Side-chain changes in a minibinder directed at a Christiangramia blue light sensor protein

The target is a blue light sensor protein from Christiangramia, or possibly one domain of it.

Target sequence: MKLPYTICYTSVANQLDDDEVNEIFEITARHNNNCKIQGLLLYSKDTNRFFQVLEGEKKEVIKLYHEKILKDPRHSEVTEIFHKPTSKPIFFKYTSKFNLIKSGEDLQEIKKYIEEHKYSKANSDEVLRLLEPFLILYS

The site combines a largely nonpolar helical stretch of the target (L130, P133, F134, I136 and L137, with the charged R129 and E132), a set of strands (including T10, S11, R49, F50 and T79 to I81) and the loop residues D46, T47 and S139. The binder has 66 residues and meets the site with two helices.

Starting design: MTKEEKILEEAKDKFLEIAQYFLNVHKESKREYEEEGLGSEAEVKNAYKLYRFFYESAMAVRKKLQ

This is the structural model for those sequences.
């Protein structure tokens, strides 16, 4: 069994309107679903910032991060919070599709899933802590 | 105070709490690197960037309160 790999990062959006953000969401979901990469993508309009978790096969996650995400001119100041292999992935039994956070309901659903299925307790707790201010903003 | 203002204030405070956490991580990693040769300069700088990210997020929220 191959160990999944998780990368969690943040970035600052570069002057995007709503249509551009929606396009990023659609392209990201399509690509990550095709590559069987799970996780979430959140855009915070109040702070003009992205928050993303990528989880899947190590080679696919690393390739996506270094070849596409780090080179994408639609954001800057990309900063890793953590990256590591895990025997207990965050999204293990969640949907097979990559999760786009378009509403407070989306974010609450993911929060509830992570809380109920803390297979990788340290990573899950860290992601939940980092999501908290965004949860408040969407509330 | 309005519901919106209350939400913004709470989010700002939480962003600052997380910023403080990463500032503490930065200070400890800097001390370990400079005094004990543990870790890397990249790790020290990354913790500072995370501090800045969450601090600036709090400031963006605070600006909406004004």
């Amino acid at each position: 069994m191959k160990l999944p790999y998780t990368i969690c990062y943040t970035s600052v959006a570069n002057q995007l309107d709503d249509d551009e953000v929606n396009e990023i969401f659609e392209i990201t979901a399509r690509h990550n679903n095709n590559c069987k990469i799970q996780g979430l993508l959140l855009y915070s309009k109040d702070t003009n910032r992205f928050f993303q978790v990528l989880e899947g096969e190590k080679k696919e996650v690393i390739k996506l991060y270094h070849e596409k995400i780090l080179k994408d001119p639609r954001h800057s100041e990309v900063t890793e919070i953590f990256h590591k292999p895990t025997s207990k992935p965050i999204f293990f039994k969640y949907t097979s599709k990559f999760n786009l956070i378009k509403s407070g309901e989306d974010l609450q659903e993911i929060k509830k899933y992570i809380e109920e299925h803390k297979y990788s307790k340290a990573n899950s707790d860290e992601v939940l802590r980092l999501l908290e201010p965004f949860l408040i903003l969407y509330s | 105070m309005t519901k919106e203002e209350k939400i913004l204030e709470e989010a700002k405070d939480k962003f600052l709490e997380i910023a403080q956490y990463f500032l503490n991580v930065h200070k400890e990693s800097k001390r370990e690197y400079e005094e004990e040769g543990l870790g890397s300069e990249a790790e020290v700088k990354n913790a500072y960037k995370l501090y800045r990210f969450f601090y600036e997020s709090a400031m963006a929220v605070r600006k909406k309160l004004q």

All structures and binding outcomes here are computational estimates, and none has been measured. Each variant is built on the best design so far and compared with it. Changes are always in the binder, and the residues they contact belong to the target.

Variant 1 combines I7F and F54H. On the first helix, I7 rests against I136 and L137; on the second, F54 lies against L130. The pair leaves a weaker predicted binder and is dropped. F7 reaches S139 instead of its former partners, and H54 only grazes L130. Both changes give up nonpolar contact, so either could be responsible.

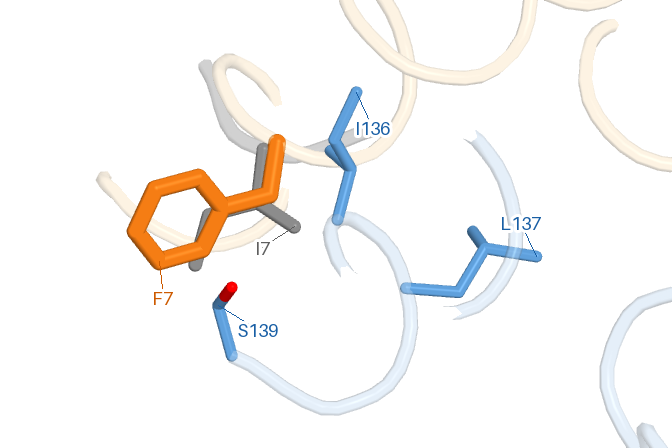
I7F with target I136, L137 and S139; in the close-ups, the old side chain is gray, the new one orange and target residues blue. These views use one predicted model apiece and draw its polar contacts as dashes; the text goes by what most predictions agree on, which may be fewer bonds.

Variant 2 combines E10K and K45E. E10 leans on I136, while K45, on the second helix, has no lasting contact with the target. Scoring suggests essentially unchanged binding, and neither change is kept. K10 still meets I136, and E45 remains free. The contact at position 10 probably uses the hydrocarbon stem of the side chain, whatever charge is at its tip.

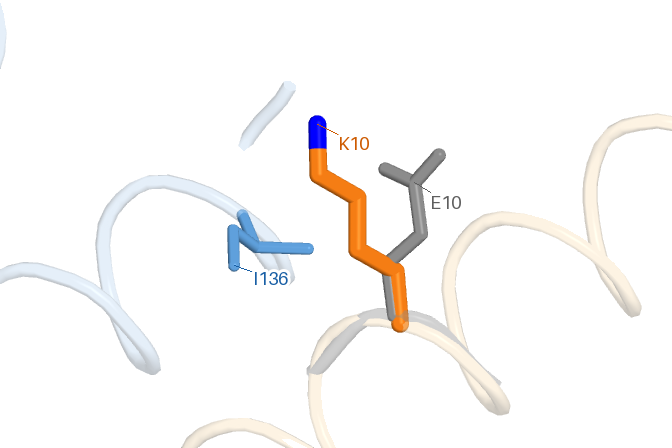
E10K with target I136.

Variant 3 combines I7L and F15L. I7 touches I136 and L137, and F15, two turns along the same helix, spans T47, P133, F134 and L137. In the model the binder loses much of its affinity, so the starting design stands. L7 keeps only I136, L15 keeps only P133, and binder K14 slips off I136. Leucine seems too small to replace a ring that bridges the target's loop and helix, although I7L may add to the loss.

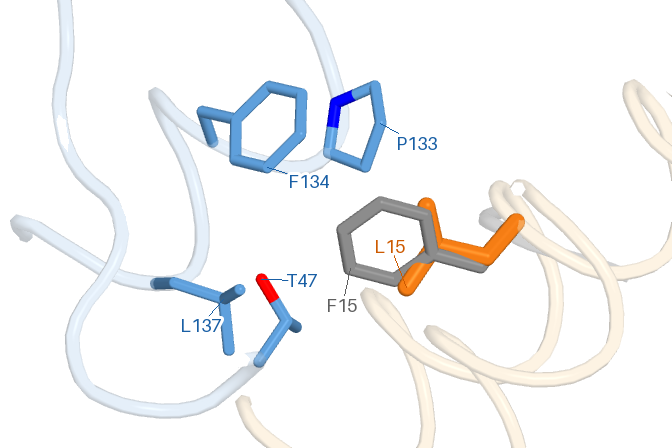
F15L with target T47, P133, F134 and L137.

Variant 4 combines F53Y and A60R, both on the second helix. F53 lies over T10, S11 and R49, and A60 scarcely reaches D46 and T47. Incorporating the pair is predicted to boost affinity, and this becomes the best design so far. Y53 keeps the ring's contacts and adds a hydrogen bond to the F50 backbone. R60 lies along T47 and hydrogen-bonds to its backbone, despite sitting near the like-charged R49. Binder K49 gains contact with T79, while binder S57 loses its hydrogen bond to R49. The new backbone bonds may explain the gain, but neither change is tested alone.

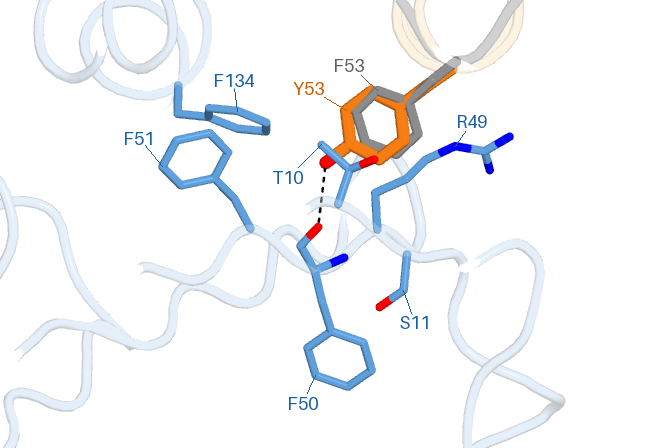
F53Y with target T10, S11, R49, F50, F51 and F134.

Variant 5 combines F15L and E56W. F15 contacts T47, P133, F134 and L137, whereas E56, on the second helix, only brushes R49. The result is a far weaker predicted binder, which is set aside. L15 again holds only P133, and W56 makes no more of R49 than glutamate does, though S57 recovers its bond to that residue. A second large loss with F15L points to the missing ring as the likely cause.

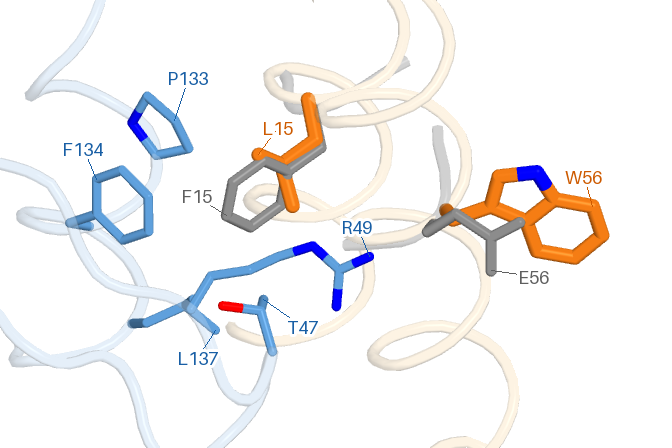
F15L and E56W with target T47, R49, P133, F134 and L137.

Variant 6 combines K14Y and F15D. K14 runs along E132, P133 and I136 and forms a salt bridge with E132, next to the nonpolar contacts of F15. Scoring suggests much poorer binding, and the changes are discarded. The model finds no reliable bound arrangement, so new contacts cannot be described. Removing a salt bridge while putting a carboxylate into a nonpolar patch is plausibly costly on both fronts.

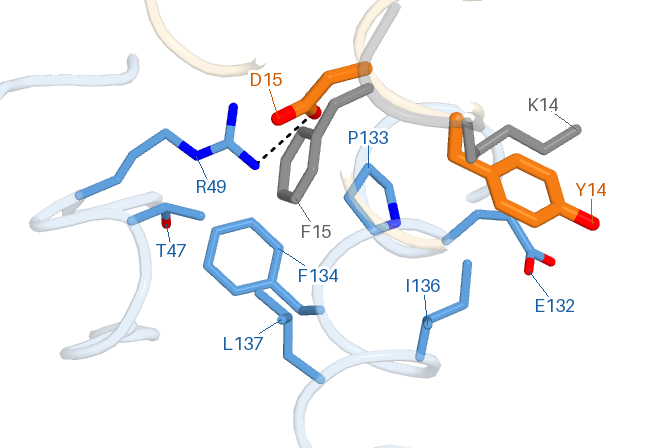
K14Y and F15D with target T47, R49, E132, P133, F134, I136 and L137.

Variant 7 combines K49E and R60Q. Binder K49, on the second helix, touches T79, and R60 contacts T47 and bonds to its backbone. The binder roughly retains its modelled affinity, and the best design so far is unchanged. E49 largely lets go of T79. Q60 stays against T47, without the hydrogen bond but also without a positive charge near target R49. These contacts may be minor, or the loss and the relief may cancel.

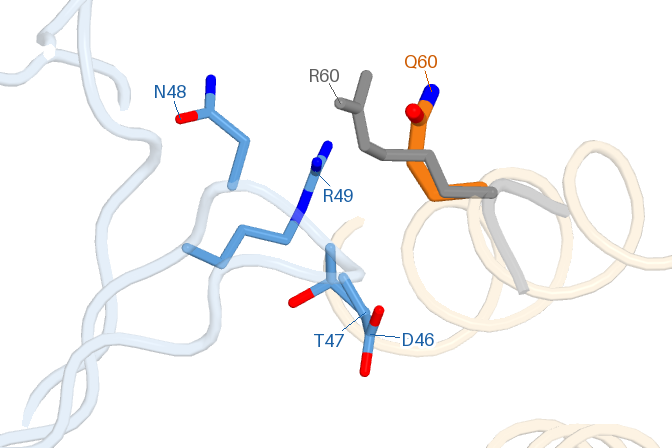
R60Q with target D46, T47, N48 and R49.

Variant 8 combines Y53D and R60Y. Y53 covers T10, S11 and R49 and bonds to the F50 backbone, while R60 engages T47. Incorporating these changes is expected to reduce affinity, and they are not kept. D53 forms a salt bridge with R49 and a hydrogen bond to T79, but sits close to the negative E77. Y60 hardly reaches the loop. Binder K49 and S57 gain hydrogen bonds, while K14 loses packing against E132 and V61 leaves L137. The added polar bonds apparently do not repay the lost packing and the charge repulsion.

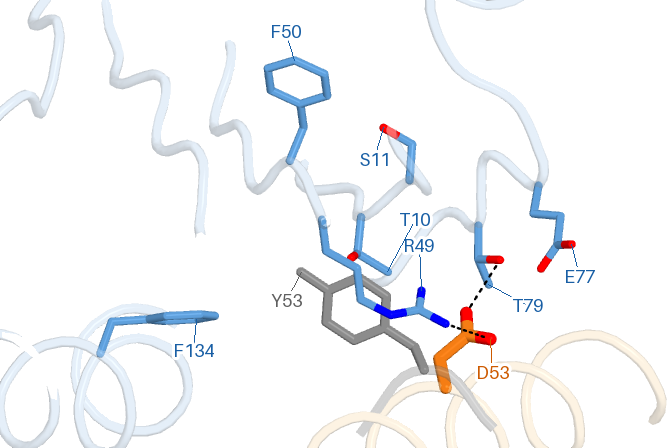
Y53D with target T10, S11, R49, F50, E77, T79 and F134.

Variant 9 combines I18M and F54M. I18, on the first helix, sits against L130 and P133, and F54 meets L130 from the second. The pair leaves a much weaker binder in the prediction and is dropped. M18 shifts to R129, M54 keeps only a glancing contact with L130, and V61 loses L137. Methionine is nonpolar but flexible, and it probably cannot enclose L130 as the branched chain and rigid ring do together.

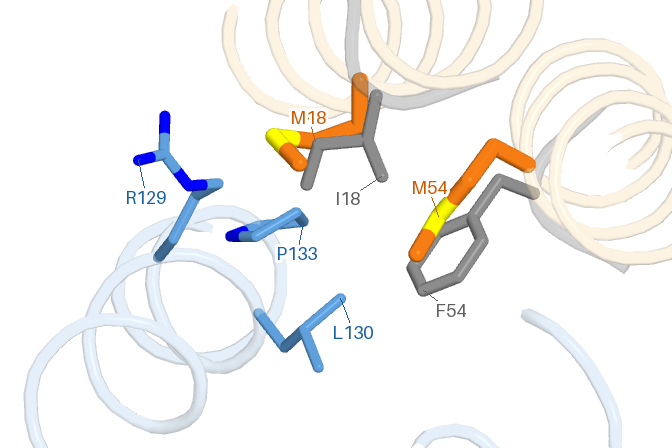
I18M and F54M with target R129, L130 and P133.

Variant 10 combines I7F and Y53L. I7 contacts I136 and L137, and Y53 lies across the strands, bonded to the F50 backbone. Scoring suggests poorer binding, so neither change is carried forward. F7 again moves to S139. L53 trades the tyrosine's contacts for T79 and a backbone hydrogen bond with R49, which also gains a salt bridge from E56 and a hydrogen bond from S57. The displacement at position 7, shared with variant 1, is a likely contributor.

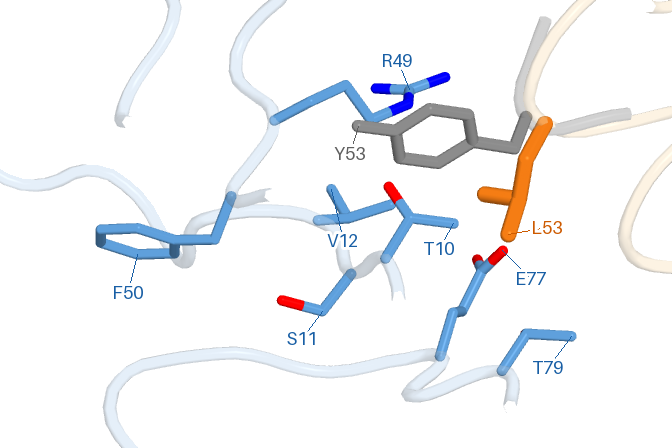
Y53L with target T10, S11, V12, R49, F50, E77 and T79.

Variant 11 combines A11G and Y53A. A11, on the first helix, fits against I136 and L137, and Y53 contacts T10, S11, R49 and F50. Modelling suggests that the binder keeps about the same affinity, and the variant is not adopted. Both smaller residues make only faint contact. S57 regains its bond to R49, R60 trades its T47 hydrogen bond for contact with N48 and moves clear of R49, and binder K49 leaves T79. The contacts do not readily explain this tolerance, but Y53 is evidently dispensable in this setting.

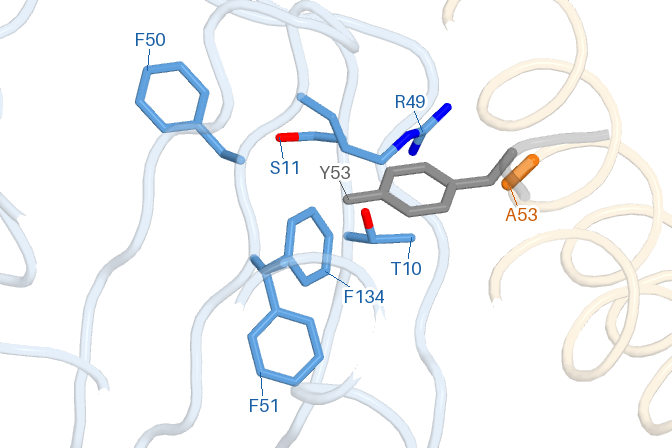
Y53A with target T10, S11, R49, F50, F51 and F134.

Variant 12 combines K14R and V61I. K14 pairs with E132 and lies along P133 and I136, while V61, late in the second helix, touches L137. Incorporating both is not predicted to alter affinity appreciably, and they are left out. R14 reproduces the lysine's contacts, salt bridge included, and I61 adds T47 to L137. Each change preserves the chemistry of its position, which probably accounts for the tie.

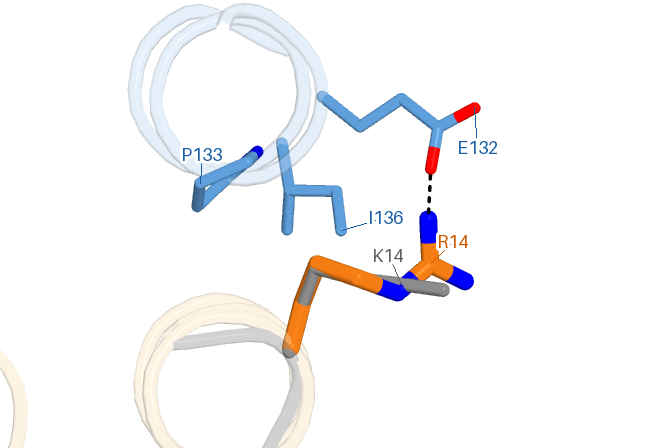
K14R with target E132, P133 and I136.

Variant 13 combines A11I and S57M. A11 sits against I136 and L137, and S57, on the second helix, against T47. The pair leaves a far weaker predicted binder and is discarded. No dependable pose emerges. Both original residues are small and already meet the target, so a larger side chain at either position may hold the surfaces apart.

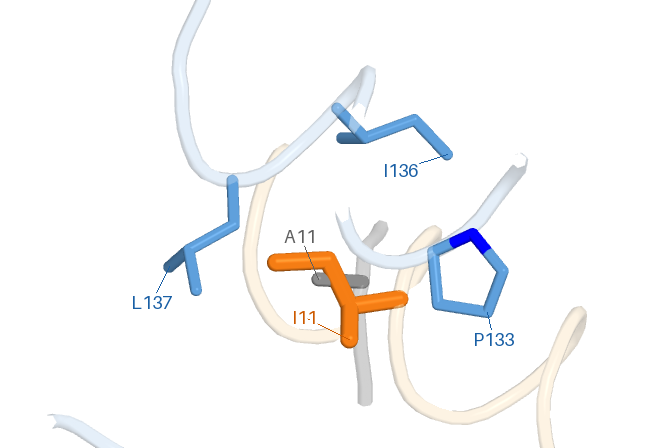
A11I with target P133, I136 and L137.

Variant 14 combines E10R and R60A. E10 touches I136, and R60 lies against T47, bonded to its backbone. Scoring suggests little change in binding, and the best design so far stands. R10 keeps I136, and A60 still touches T47 without the hydrogen bond. Alongside variants 2 and 7, this suggests that neither the charge at position 10 nor the arginine at position 60 matters much.

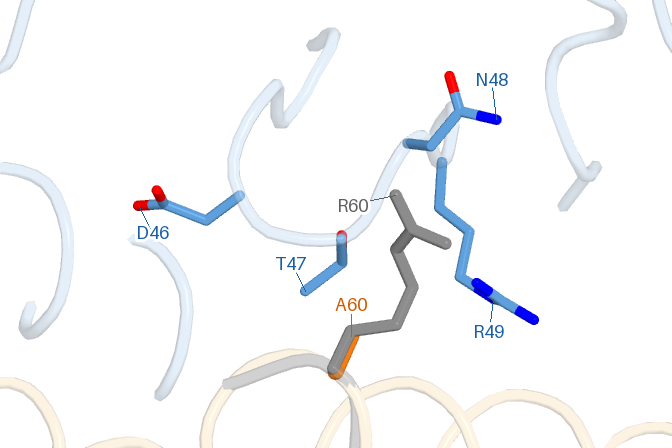
R60A with target D46, T47, N48 and R49.

Variant 15 combines I7V and L50F. I7 meets I136 and L137, and L50, on the second helix, rests on T79 and I81. The binder loses affinity in the model, and the pair is dropped. V7 keeps both partners, F50 of the binder extends to T10 and E80 as well, and Y53 gains F134. The contacts do not explain the loss; a looser fit for valine or crowding by the new ring is possible.

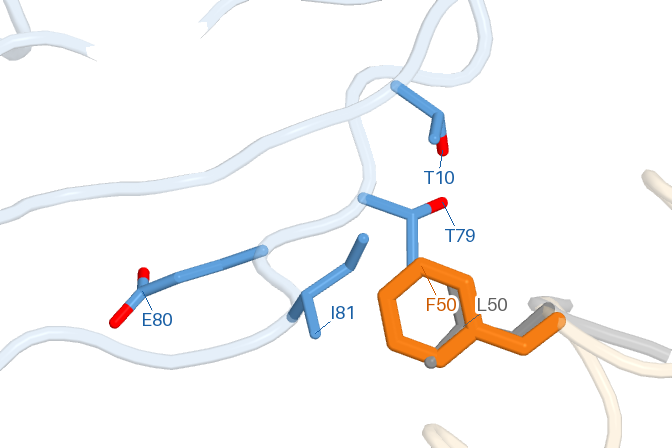
L50F with target T10, T79, E80 and I81.

Variant 16 combines F54Y and S57G. F54 lies against L130, and S57, a turn away, against T47. Incorporating the pair is predicted to raise affinity, making this the best design so far. Y54 hydrogen-bonds to the L130 backbone and contacts both L130 and P133, while G57 only skims T47 and R49. Y53 gains F134 and a backbone hydrogen bond with R49, and R60 exchanges its T47 hydrogen bond for contact with N48. The hydroxyl may anchor the ring while glycine lets the helix settle closer, but their contributions cannot be separated.

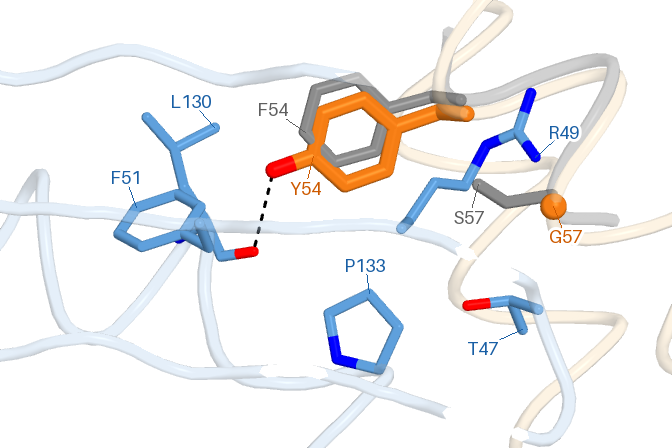
F54Y and S57G with target T47, R49, F51, L130 and P133.

Variant 17 combines Y54F and G57R. Y54 contacts L130 and P133 and bonds to the L130 backbone, and G57 lies just off T47 and R49. The result is a much weaker predicted binder, with no trustworthy pose, and it is set aside. Because phenylalanine at position 54 is accommodated in earlier designs, arginine is the likelier cause. It brings bulk to a tight spot and positive charge toward R49.

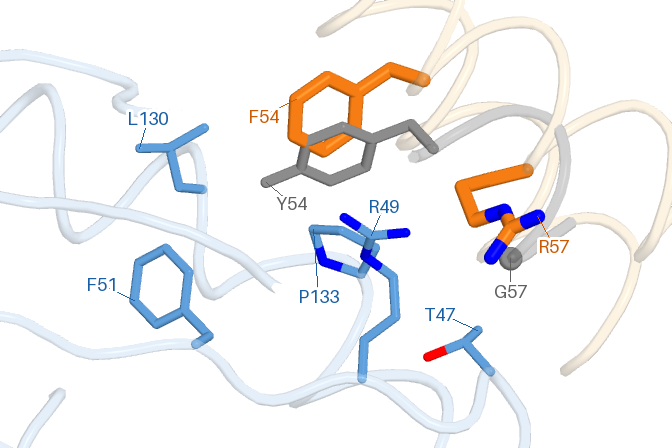
G57R and Y54F with target T47, R49, F51, L130 and P133.

Variant 18 combines F22Y and L50A. F22, on the first helix, touches L130, and L50 contacts T79 and I81. Scoring suggests about equal binding, and neither change is kept. Y22 holds L130, while A50 nearly loses both partners. Binder K49 gains a hydrogen bond to the V78 backbone, and E56 comes near the like-charged E77. The packing of L50 seems modest in value or easily offset.

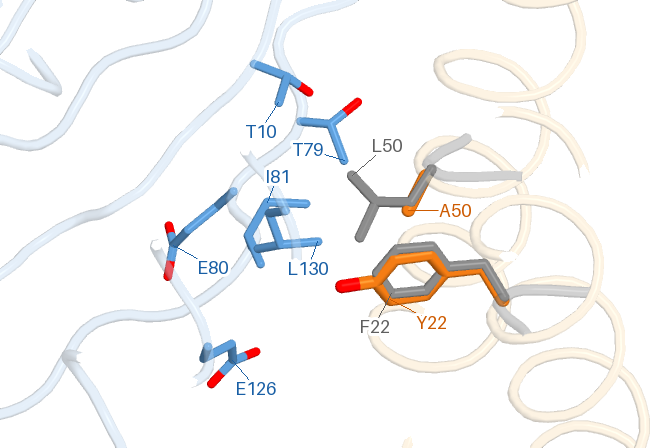
L50A and F22Y with target T10, T79, E80, I81, E126 and L130.

Variant 19 combines F15E and E56I. F15 contacts T47, P133 and F134, and E56 now forms a salt bridge with R49. Modelling suggests that the binder loses affinity, and the changes are dropped. E15 takes over the salt bridge with R49 but otherwise keeps only P133, and I56 makes no stable contact. I7 loses L137, and R60 returns to its T47 hydrogen bond. A relocated salt bridge probably cannot replace the ring's packing.

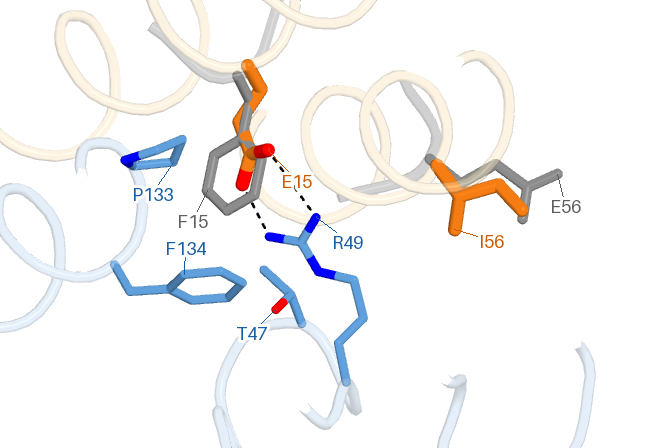
F15E and E56I with target T47, R49, P133 and F134.

The best design overall is variant 16, which carries F53Y, F54Y, S57G and A60R. It is predicted to bind far better than the starting design, with a confidently modelled interface.

Final design: MTKEEKILEEAKDKFLEIAQYFLNVHKESKREYEEEGLGSEAEVKNAYKLYRYYYEGAMRVRKKLQ

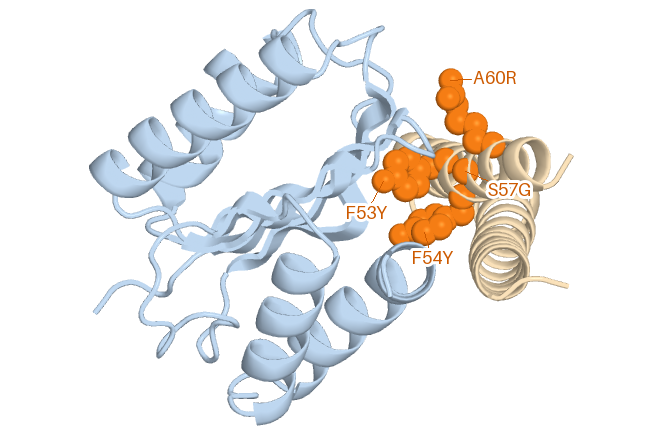
The final complex, with the target in pale blue, the binder in pale orange and side chains that differ from the start as orange spheres.

For this target, the predictions favor close nonpolar cover of the helical stretch from L130 to L137. Phenylalanine at binder position 15 has the most consistent support, since every variant replacing it is predicted to bind less well. Isoleucine is favored at positions 7 and 18, and aromatic rings at 22 and 54, with tyrosine at 54 also bonding to the L130 backbone. Lysine or arginine at position 14 pairs with target E132. Positions 11 and 57 are best kept small, with alanine or glycine at 11 and glycine at 57.

Over the strands and loop, the favored design uses Y53 to reach the target's F50 backbone, N46 to reach the E80 backbone, and E56 and K64 to pair with target R49 and D46. Position 53 can nevertheless tolerate alanine, and positions 10, 45, 49 and 60 appear permissive. With the caution that all changes are tested in pairs, the predictions argue against bulk at 11 or 57, leucine or an acid at 15, methionine at 18 and 54, and new polar bonds gained at the expense of nonpolar packing.